# Interface Substitutions in a Nanobody Against the mRNA Interferase YafQ

## Target, site and starting design

The target is the mRNA interferase YafQ from an unclassified Candidatus Kentron bacterium; the sequence used may be one domain of the protein. YafQ is the toxin half of a bacterial toxin-antitoxin pair and cleaves messenger RNA.

Target sequence: MRTIKQTRQFKRDLKRESKGPNRIPLKNNFTRIVKTLANDEPLAHKHRDHALAGDWQDHRDCHVKADLILIYRKPNDDAMLQLVRLGSHSELGL

The binder is a nanobody, a single antibody domain that contacts its target mainly through three loops, CDR1 to CDR3. Residues in both chains are numbered sequentially along the sequences shown, not by an antibody scheme.

Starting binder sequence: QVQLVESGGGLVQVGGSLRLSCVVSGSVADDYEGGWYRQAPGKRREMVADIFDDGEPSYAGSVKGRFTISRDNAKKTSYLQMNNVKPEDTGVYYCRLFQDRLYWGQGTQVTVSS

In silico complex, binder last:
């Protein structure tokens, strides 16, 4: 299981989303998604886990719900899962 | 708003040393995350080193023990000290900065010659 690290911006994102309209999907699903990613297990298809391109090269996103996106990366093979951003497409500029 | 300019690339002999610099201009918070990535011809851009917002470094396995990342907040500069370089270290090295979004530099070429 990878060590989980959070950016400061992710911590702010999580605080914001925990108080917003996505708080229930976040409460219900987020821990499971993160554990799945940290164990290098595939996410269910509904989470649309995929690599990002362009400015987000070497990062991935997955959907906690349709418009609640987790941006993450795994910079060290088998060492770390970094949670980078959490928010809507609009919030993340996607 | 934020711009990154790498310098210090060039030709270096196998086993030699090189120091890369990344000067940051614009609005930068003290809690930014810095890093260095590299891209060899025909390969994907890969992580080399990070220095996280808490100051903790992390390295790719292929460079651990040979490269050192550091940051000088007063000069708005991050550094990659490359020691004992190998031919596989050849590539374009990109400075990376994260605070609210990702910023990338233009890249500096490092070529390791035998």
């Amino acid at each position: 299981m990878r060590t989980i690290k959070q950016t400061r911006q992710f911590k702010r994102d999580l605080k914001r989303e925990s108080k917003g309209p996505n708080r229930i999907p976040l409460k219900n699903n987020f821990t499971r998604i993160v554990k799945t990613l940290a164990n290098d297990e595939p996410l269910a298809h509904k989470h649309r886990d995929h690599a990002l391109a362009g400015d987000w090269q070497d990062h991935r996103d997955c959907h906690v719900k349709a418009d609640l996106i987790l941006i993450y990366r795994k910079p060290n093979d088998d060492a770390m899962l970094q949670l980078v951003r959490l928010g809507s497409h609009s919030e993340l500029g996607l | 708003q934020v711009q990154l300019v790498e310098s210090g690339g060039g030709l270096v002999q196998v086993g030699g040393s090189l120091r890369l610099s990344c000067v940051v201009s614009g609005s930068v918070a003290d809690d930014y995350e810095g890093g260095w990535y590299r891209q060899a011809p025909g390969k994907r851009r890969e992580m080399v080193a990070d220095i996280f917002d808490d100051g903790e470094p992390s390295y790719a396995g292929s460079v651990k023990g040979r490269f050192t990342i550091s940051r000088d907040n007063a000069k708005k500069t991050s550094y990659l000290q490359m020691n004992n370089v190998k031919p596989e270290d050849t590539g374009v090295y990109y400075c990376r900065l994260f605070q609210d979004r990702l910023y990338w530099g233009q890249g500096t070429q490092v070529t390791v010659s035998s």

Every structure and every effect on binding reported here is a calculation; none has been measured.

The site on the target is rich in positive charge, with K5, R8, R12, R73 and R85 all in or near it. Among these lies a less polar area formed by W56, M80 and V84, bordered by T7 and Q9. A loop running from G54 to H59 adds the acidic residues D55 and D58, and a second loop supplies P75, N76, D77 and D78.

The starting binder meets the basic residues with acids: D31 and E33 in CDR1 pair with target R8 and R73, while D50 and D54 in CDR2 pair with R73 and K5. F52 in CDR2 lies against K5 and M80. In CDR3, F98 covers T7, Q9, W56, V84 and R85, L102 rests on W56 and H59, and R101 pairs with D55. Each candidate below is compared with the incumbent, the best design at that point.

## F52→W

The substitution F52→W, in CDR2, seems to hurt predicted binding, and the incumbent is unchanged. F52 packs against target K5 and M80. W52 keeps both contacts and adds Q82, but the neighboring binder residue D54 loses its salt bridge with K5. The bulkier tryptophan may fit less well here, an inference that the added contact alone would not suggest.

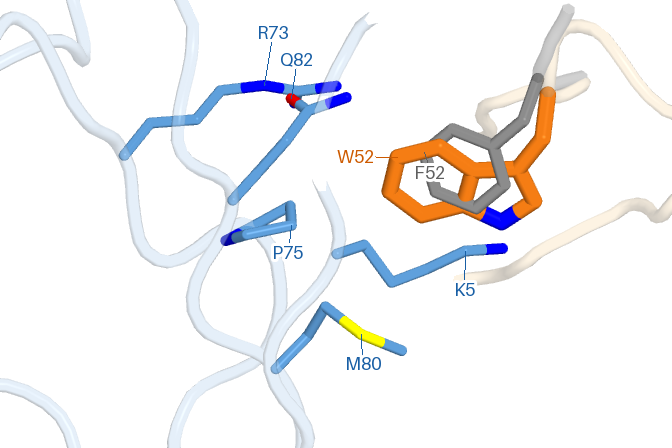
F52→W in close-up, with the old side chain in gray, the new one in orange and target residues K5, R73, P75, M80 and Q82 in blue. Here and below, any dashes link polar atoms that lie close in one sampled model; the text follows the consensus of the predictions, so the two can differ.

## D53→Q

The candidate carrying D53→Q, in CDR2, roughly matches the incumbent in predicted binding, and the substitution is not carried forward. The D53 side chain hydrogen-bonds to the backbone of target R8 and also packs on that residue. Q53 keeps the hydrogen bond but not the packing, and binder F98 loses its contact with Q9. Glutamine is polar like aspartate, which may be why it can stand in for the acid in this hydrogen bond.

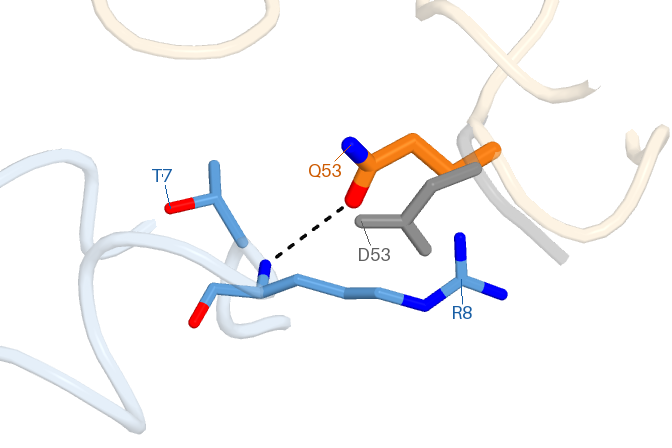
D53→Q in close-up, with target residues T7 and R8.

## F98→V

With F98→V, in CDR3, predicted binding goes down by a large margin, and the incumbent stays. F98 lies across target T7, Q9, W56, V84 and R85. With valine, the model no longer settles on a reliable placement for this residue. Valine is hydrophobic but much smaller and not aromatic, so it probably cannot cover the same surface.

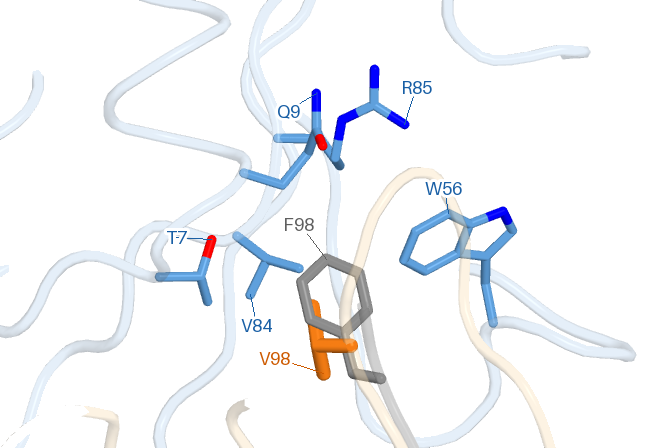
F98→V in close-up, with target residues T7, Q9, W56, V84 and R85.

## G34→M

G34→M, in CDR1, is a predicted improvement, and it is carried forward in the new incumbent. Neither G34 nor M34 has a steady contact with the target. Elsewhere, binder D53 gains a salt bridge with R8, while D31 loses its own with R8, E33 its salt bridge with R73, and D54 its salt bridge with K5. This balance does not explain the gain. An indirect effect through the binder's own packing is possible but not shown.

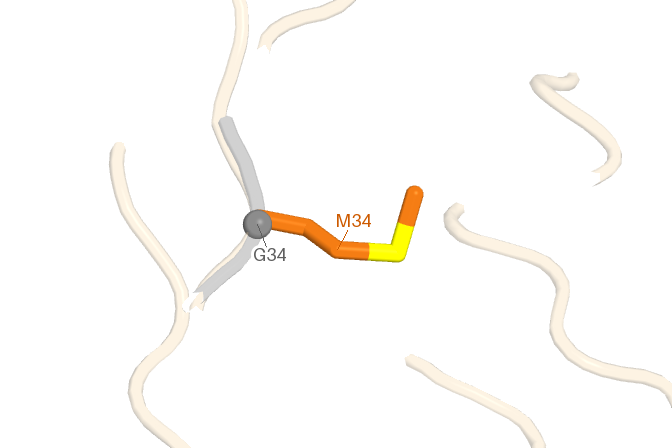
G34→M in close-up, where no target residue lies close enough to be drawn.

## E56→S / L102→V

Computationally, the binder carrying E56→S in CDR2 and L102→V in CDR3 compares favorably with the incumbent, and both substitutions are carried forward. Position 56 has no steady target contact before or after. L102 packs on target W56 and H59, whereas V102 keeps only W56. Binder S58 gains a hydrogen bond to N76, and W104 now packs on D55. These new contacts may contribute, but the two substitutions arrive together and their effects cannot be separated.

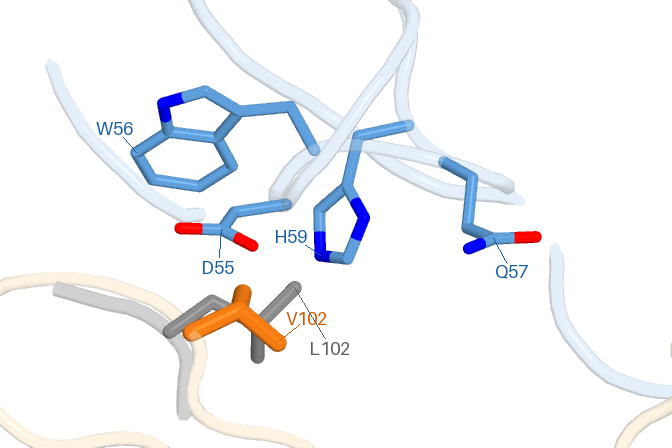
L102→V in close-up, with target residues D55, W56, Q57 and H59.

## E33→I / Y59→W

The pair E33→I in CDR1 and Y59→W in CDR2 seems to hurt predicted binding badly, and the incumbent stays. E33 hydrogen-bonds to target Q82, and Y59 makes only slight contact with N76. Neither replacement is placed reliably by the model. Isoleucine has no polar side-chain group to replace the bond to Q82, a likely part of the problem, although the share due to Y59→W is unknown.

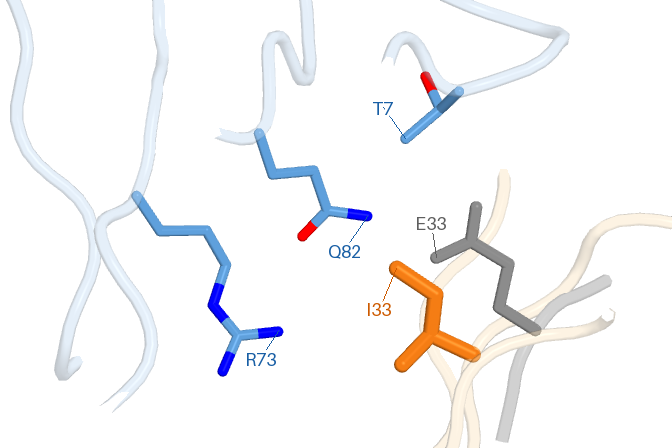
E33→I in close-up, with target residues T7, R73 and Q82.

## E33→N / F52→S

The candidate carrying E33→N in CDR1 and F52→S in CDR2 falls far below the incumbent in predicted binding, and neither substitution is kept. E33 starts with its hydrogen bond to target Q82; N33 makes only faint contact with T7 and Q82. F52 packs on K5 and M80, while S52 has no steady contact at all. Binder S58 also loses its hydrogen bond to N76. Serine is small and polar, so the loss of packing at position 52 is unsurprising, but the pair does not show which change costs more.

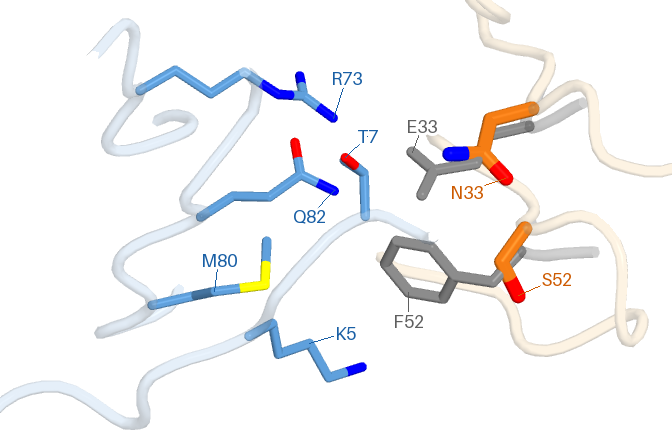
E33→N and F52→S in close-up, with target residues K5, T7, R73, M80 and Q82.

## D31→Y / D53→N

With D31→Y in CDR1 and D53→N in CDR2, predicted binding drops sharply, and the incumbent stays. In the incumbent, D31 packs on target R8 and forms a salt bridge with R12, while D53 packs on R8 and forms a salt bridge with it. Neither new residue has a dependable modelled position. Both substitutions remove a negative charge facing arginines, which plausibly weakens the interface, though the two losses cannot be told apart.

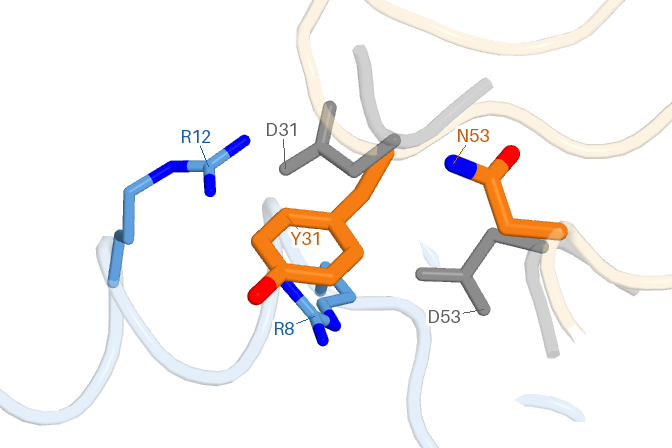
D31→Y and D53→N laid onto the earlier design's pose, with target residues R8 and R12.

## V28→I / D100→R

V28→I in CDR1 with D100→R in CDR3 is a predicted improvement, and both enter the new incumbent. Position 28 has no steady target contact with either residue. At position 100, the backbone hydrogen bond to target R85 is present before and after, and the R100 side chain also packs on Q9. Binder D53 loses its packing on R8. The longer arginine side chain may help by reaching Q9, even though this part of the target is basic, but V28→I is not tested separately.

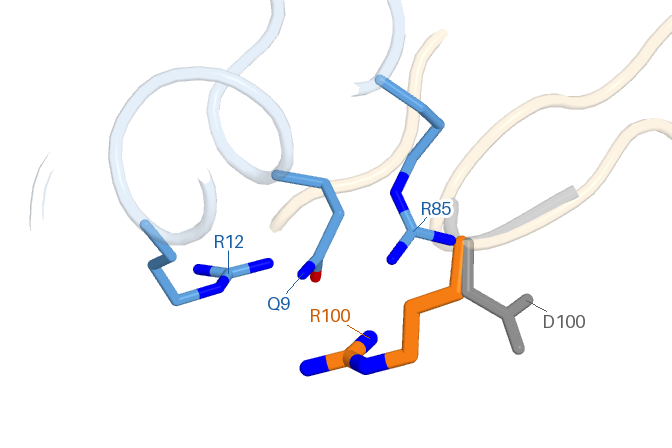
D100→R in close-up, with target residues Q9, R12 and R85.

## S58→L / Q99→W

Computationally, the binder carrying S58→L in CDR2 and Q99→W in CDR3 performs comparably to the incumbent, which is retained. S58 hydrogen-bonds to target D78; L58 instead packs on P75, D78 and M80. Q99 makes marginal contact with Q9, and W99 has no steady contact. Binder D30 gains a salt bridge with R8 and R45 packs on Q57, while R100 loses its packing on Q9. At position 58, greasy packing may compensate for the lost hydrogen bond, but the other shifts blur that reading.

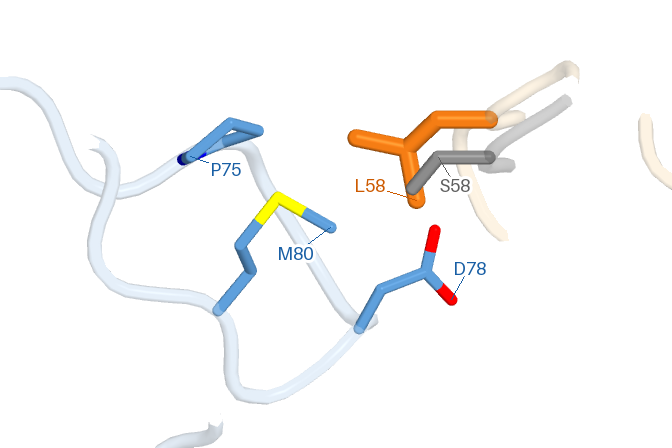
S58→L in close-up, with target residues P75, D78 and M80.

## F52→Y / R100→Y

The pair F52→Y in CDR2 and R100→Y in CDR3 seems to hurt predicted binding, and the incumbent stays. F52 packs on target K5 and M80; Y52 keeps only K5. Y100 retains both the packing on Q9 and the backbone hydrogen bond to R85, and binder D53 regains its packing on R8. The lost contact with M80 may matter, since tyrosine's added hydroxyl makes it more polar than phenylalanine, but a cost from R100→Y cannot be excluded.

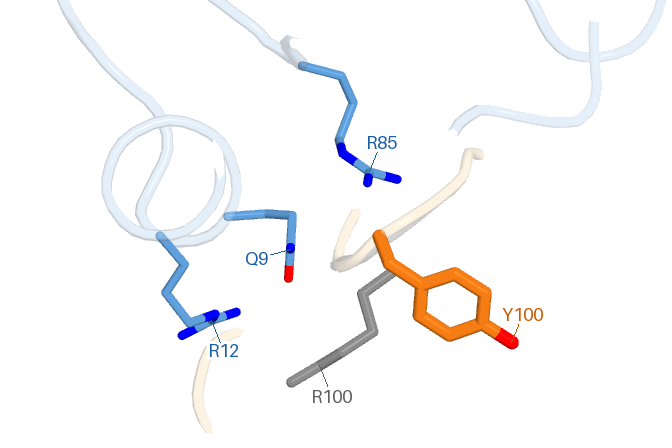
R100→Y in close-up, with target residues Q9, R12 and R85.

## R96→K / R100→Y

The candidate carrying R96→K and R100→Y, both in CDR3, underperforms the incumbent in predicted binding, and neither is carried forward. R96 hydrogen-bonds to target H59 and packs on R73 despite their like charges. K96 loses both contacts and keeps only the unfavorable proximity to R73. Y100 again holds its packing on Q9 and its backbone hydrogen bond to R85. Binder D53 and V102 gain packing on R8 and D55, while M47 loses P75. The losses at position 96 are a plausible cause, not an isolated one.

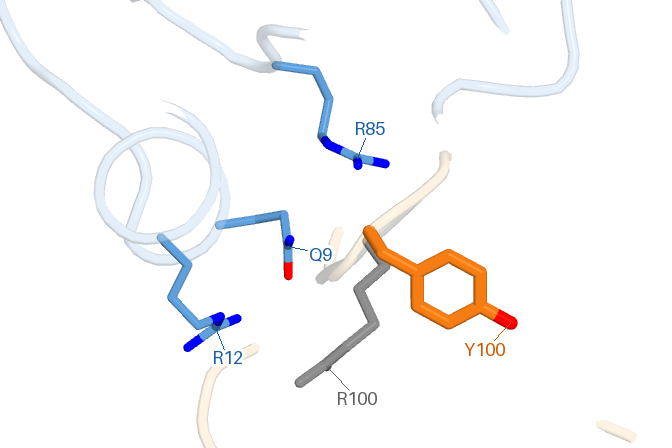
R100→Y, from the candidate that also carries R96→K, in close-up with target residues Q9, R12 and R85.

## F98→G

With F98→G, in CDR3, predicted binding goes down steeply, and the incumbent stays. F98 still covers target T7, Q9, W56, V84 and R85, and G98 has no steady contact with any of them. New packing by binder R45 on Q57 and by D53 on R8 does not make up for it. Glycine has no side chain to fill the space, the most likely reason for the loss.

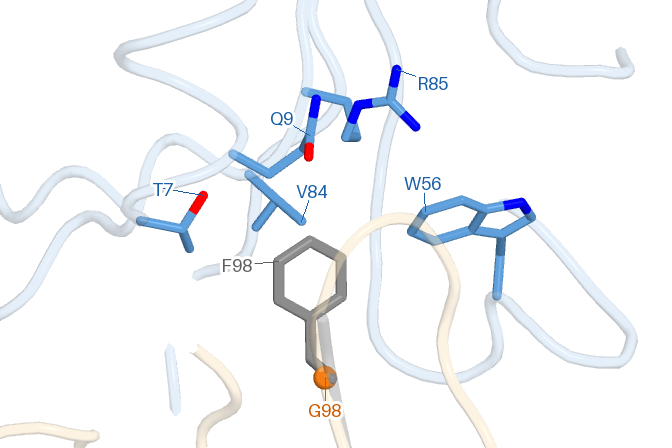
F98→G in close-up, with target residues T7, Q9, W56, V84 and R85.

## F98→L / Q99→E

F98→L with Q99→E, both in CDR3, is a large predicted setback, and the incumbent is unchanged. Of the target residues that F98 touches, L98 still packs only on V84. Position 99 makes the same marginal contact with Q9 as before. Leucine is hydrophobic but lacks an aromatic ring, which may explain the lost coverage, although an effect of the new charge at position 99 is not ruled out.

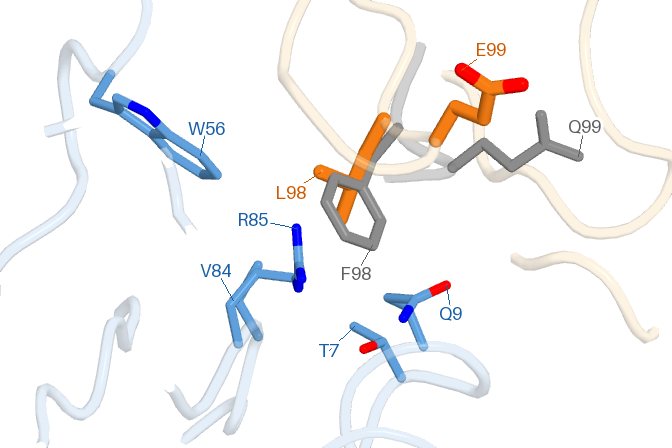
F98→L and Q99→E in close-up, with target residues T7, Q9, W56, V84 and R85.

## D31→P / F98→W

Computationally, the binder carrying D31→P in CDR1 and F98→W in CDR3 compares very unfavorably with the incumbent, which stays. P31 still packs on target R8 but loses the salt bridge with R12, as an uncharged residue must. W98 leaves the surface that F98 covers and contacts H59 and R73 instead. Around them, E33 trades its hydrogen bond to Q82 for packing on T7, and R101 loses its salt bridge with D55. F52 gains packing on Q82, and R96 a hydrogen bond to the backbone of D55. Tryptophan's larger size may prevent it from settling where phenylalanine does, but the two substitutions are not separated.

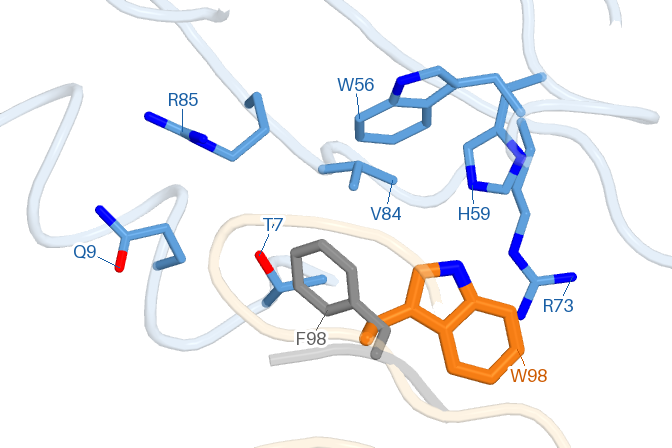
F98→W in close-up, with target residues T7, Q9, W56, H59, R73, V84 and R85.

## D31→Y / V102→H

The pair D31→Y in CDR1 and V102→H in CDR3 seems to hurt predicted binding severely, and the incumbent stays. Y31 packs on target R8 and hydrogen-bonds to Q9 but gives up the salt bridge with R12. H102 keeps W56 and adds packing and a hydrogen bond to H59. Elsewhere, M47 loses P75, R96 loses its hydrogen bond to H59, and F98 loses Q9. Losing the negative charge at position 31 may contribute, yet the contacts do not fully account for so large a drop.

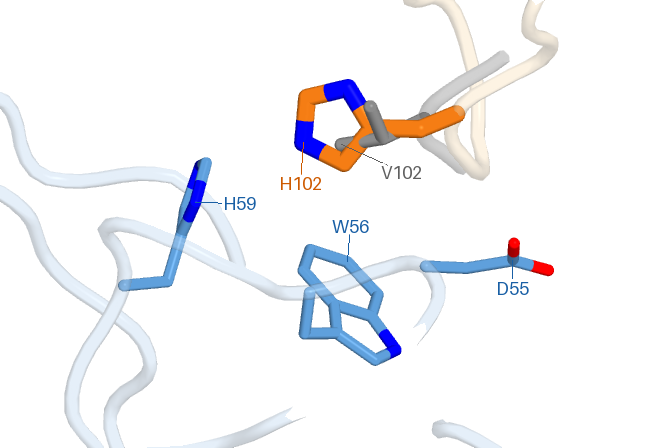
V102→H in close-up, with target residues D55, W56 and H59.

## D50→E

The candidate carrying D50→E, in CDR2, underperforms the incumbent in predicted binding, and the substitution is not adopted. D50 forms a salt bridge with target R73, and E50 keeps it. However, binder D31 loses its packing on R8 and R100 its packing on Q9. The charge is unchanged, so glutamate's extra length may be what disturbs the fit.

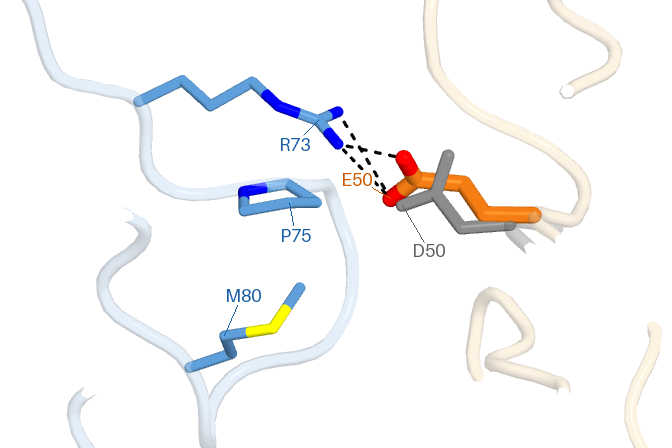
D50→E in close-up, with target residues R73, P75 and M80.

## Final design

The best design overall combines G34→M, E56→S, L102→V, V28→I and D100→R, and its predicted binding is far better than that of the starting design. The modelled interface is confident.

Final binder sequence: QVQLVESGGGLVQVGGSLRLSCVVSGSIADDYEMGWYRQAPGKRREMVADIFDDGSPSYAGSVKGRFTISRDNAKKTSYLQMNNVKPEDTGVYYCRLFQRRVYWGQGTQVTVSS

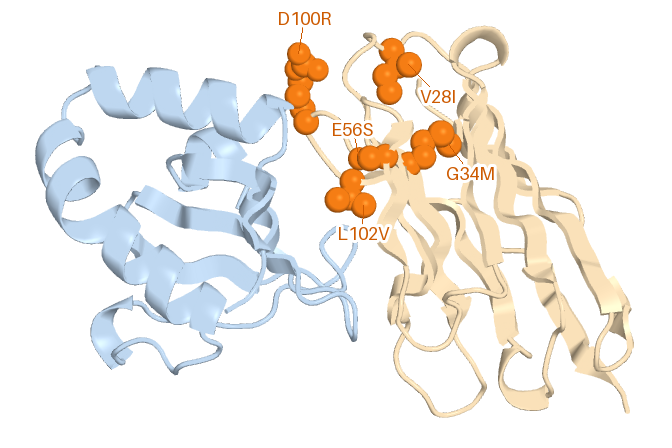
The whole final complex, with the target in pale blue, the binder in pale orange and the side chains that differ from the start as orange spheres.

## What this target wants from a binder

The clearest requirement is at position 98. The predictions favor phenylalanine there, lying over target T7, Q9, W56, V84 and R85. Valine and glycine, each tested alone, are far worse, and leucine and tryptophan are far worse in pairs. Smaller side chains are best avoided, and a larger aromatic one looks risky.

Position 52 also favors phenylalanine, against K5 and M80. Tryptophan alone is worse; tyrosine and serine also accompany losses, though each comes with a second substitution.

The basic surface favors well-placed acids. D50 faces R73, and even glutamate is predicted to be worse. D31 faces R8 and R12, and every candidate that replaces it falls far behind, always with another change present. E33, bonded to Q82, shows the same pattern with the same caveat. Position 53 is less clear: glutamine is tolerated in the starting design, whereas asparagine appears only in a poor pair.

In CDR3, arginine at position 96 looks preferable to lysine, and arginine at position 100 to aspartate or tyrosine, but none of these comparisons is isolated. Valine at position 102 is compatible with a better design, as is serine at position 56. Position 58 appears to accept either a polar or a greasy side chain.

Finally, G34→M is predicted to help on its own without touching the target, so residues behind the interface deserve attention too. Contacts alone are an imperfect guide: several candidates gain some and are still predicted to bind less well.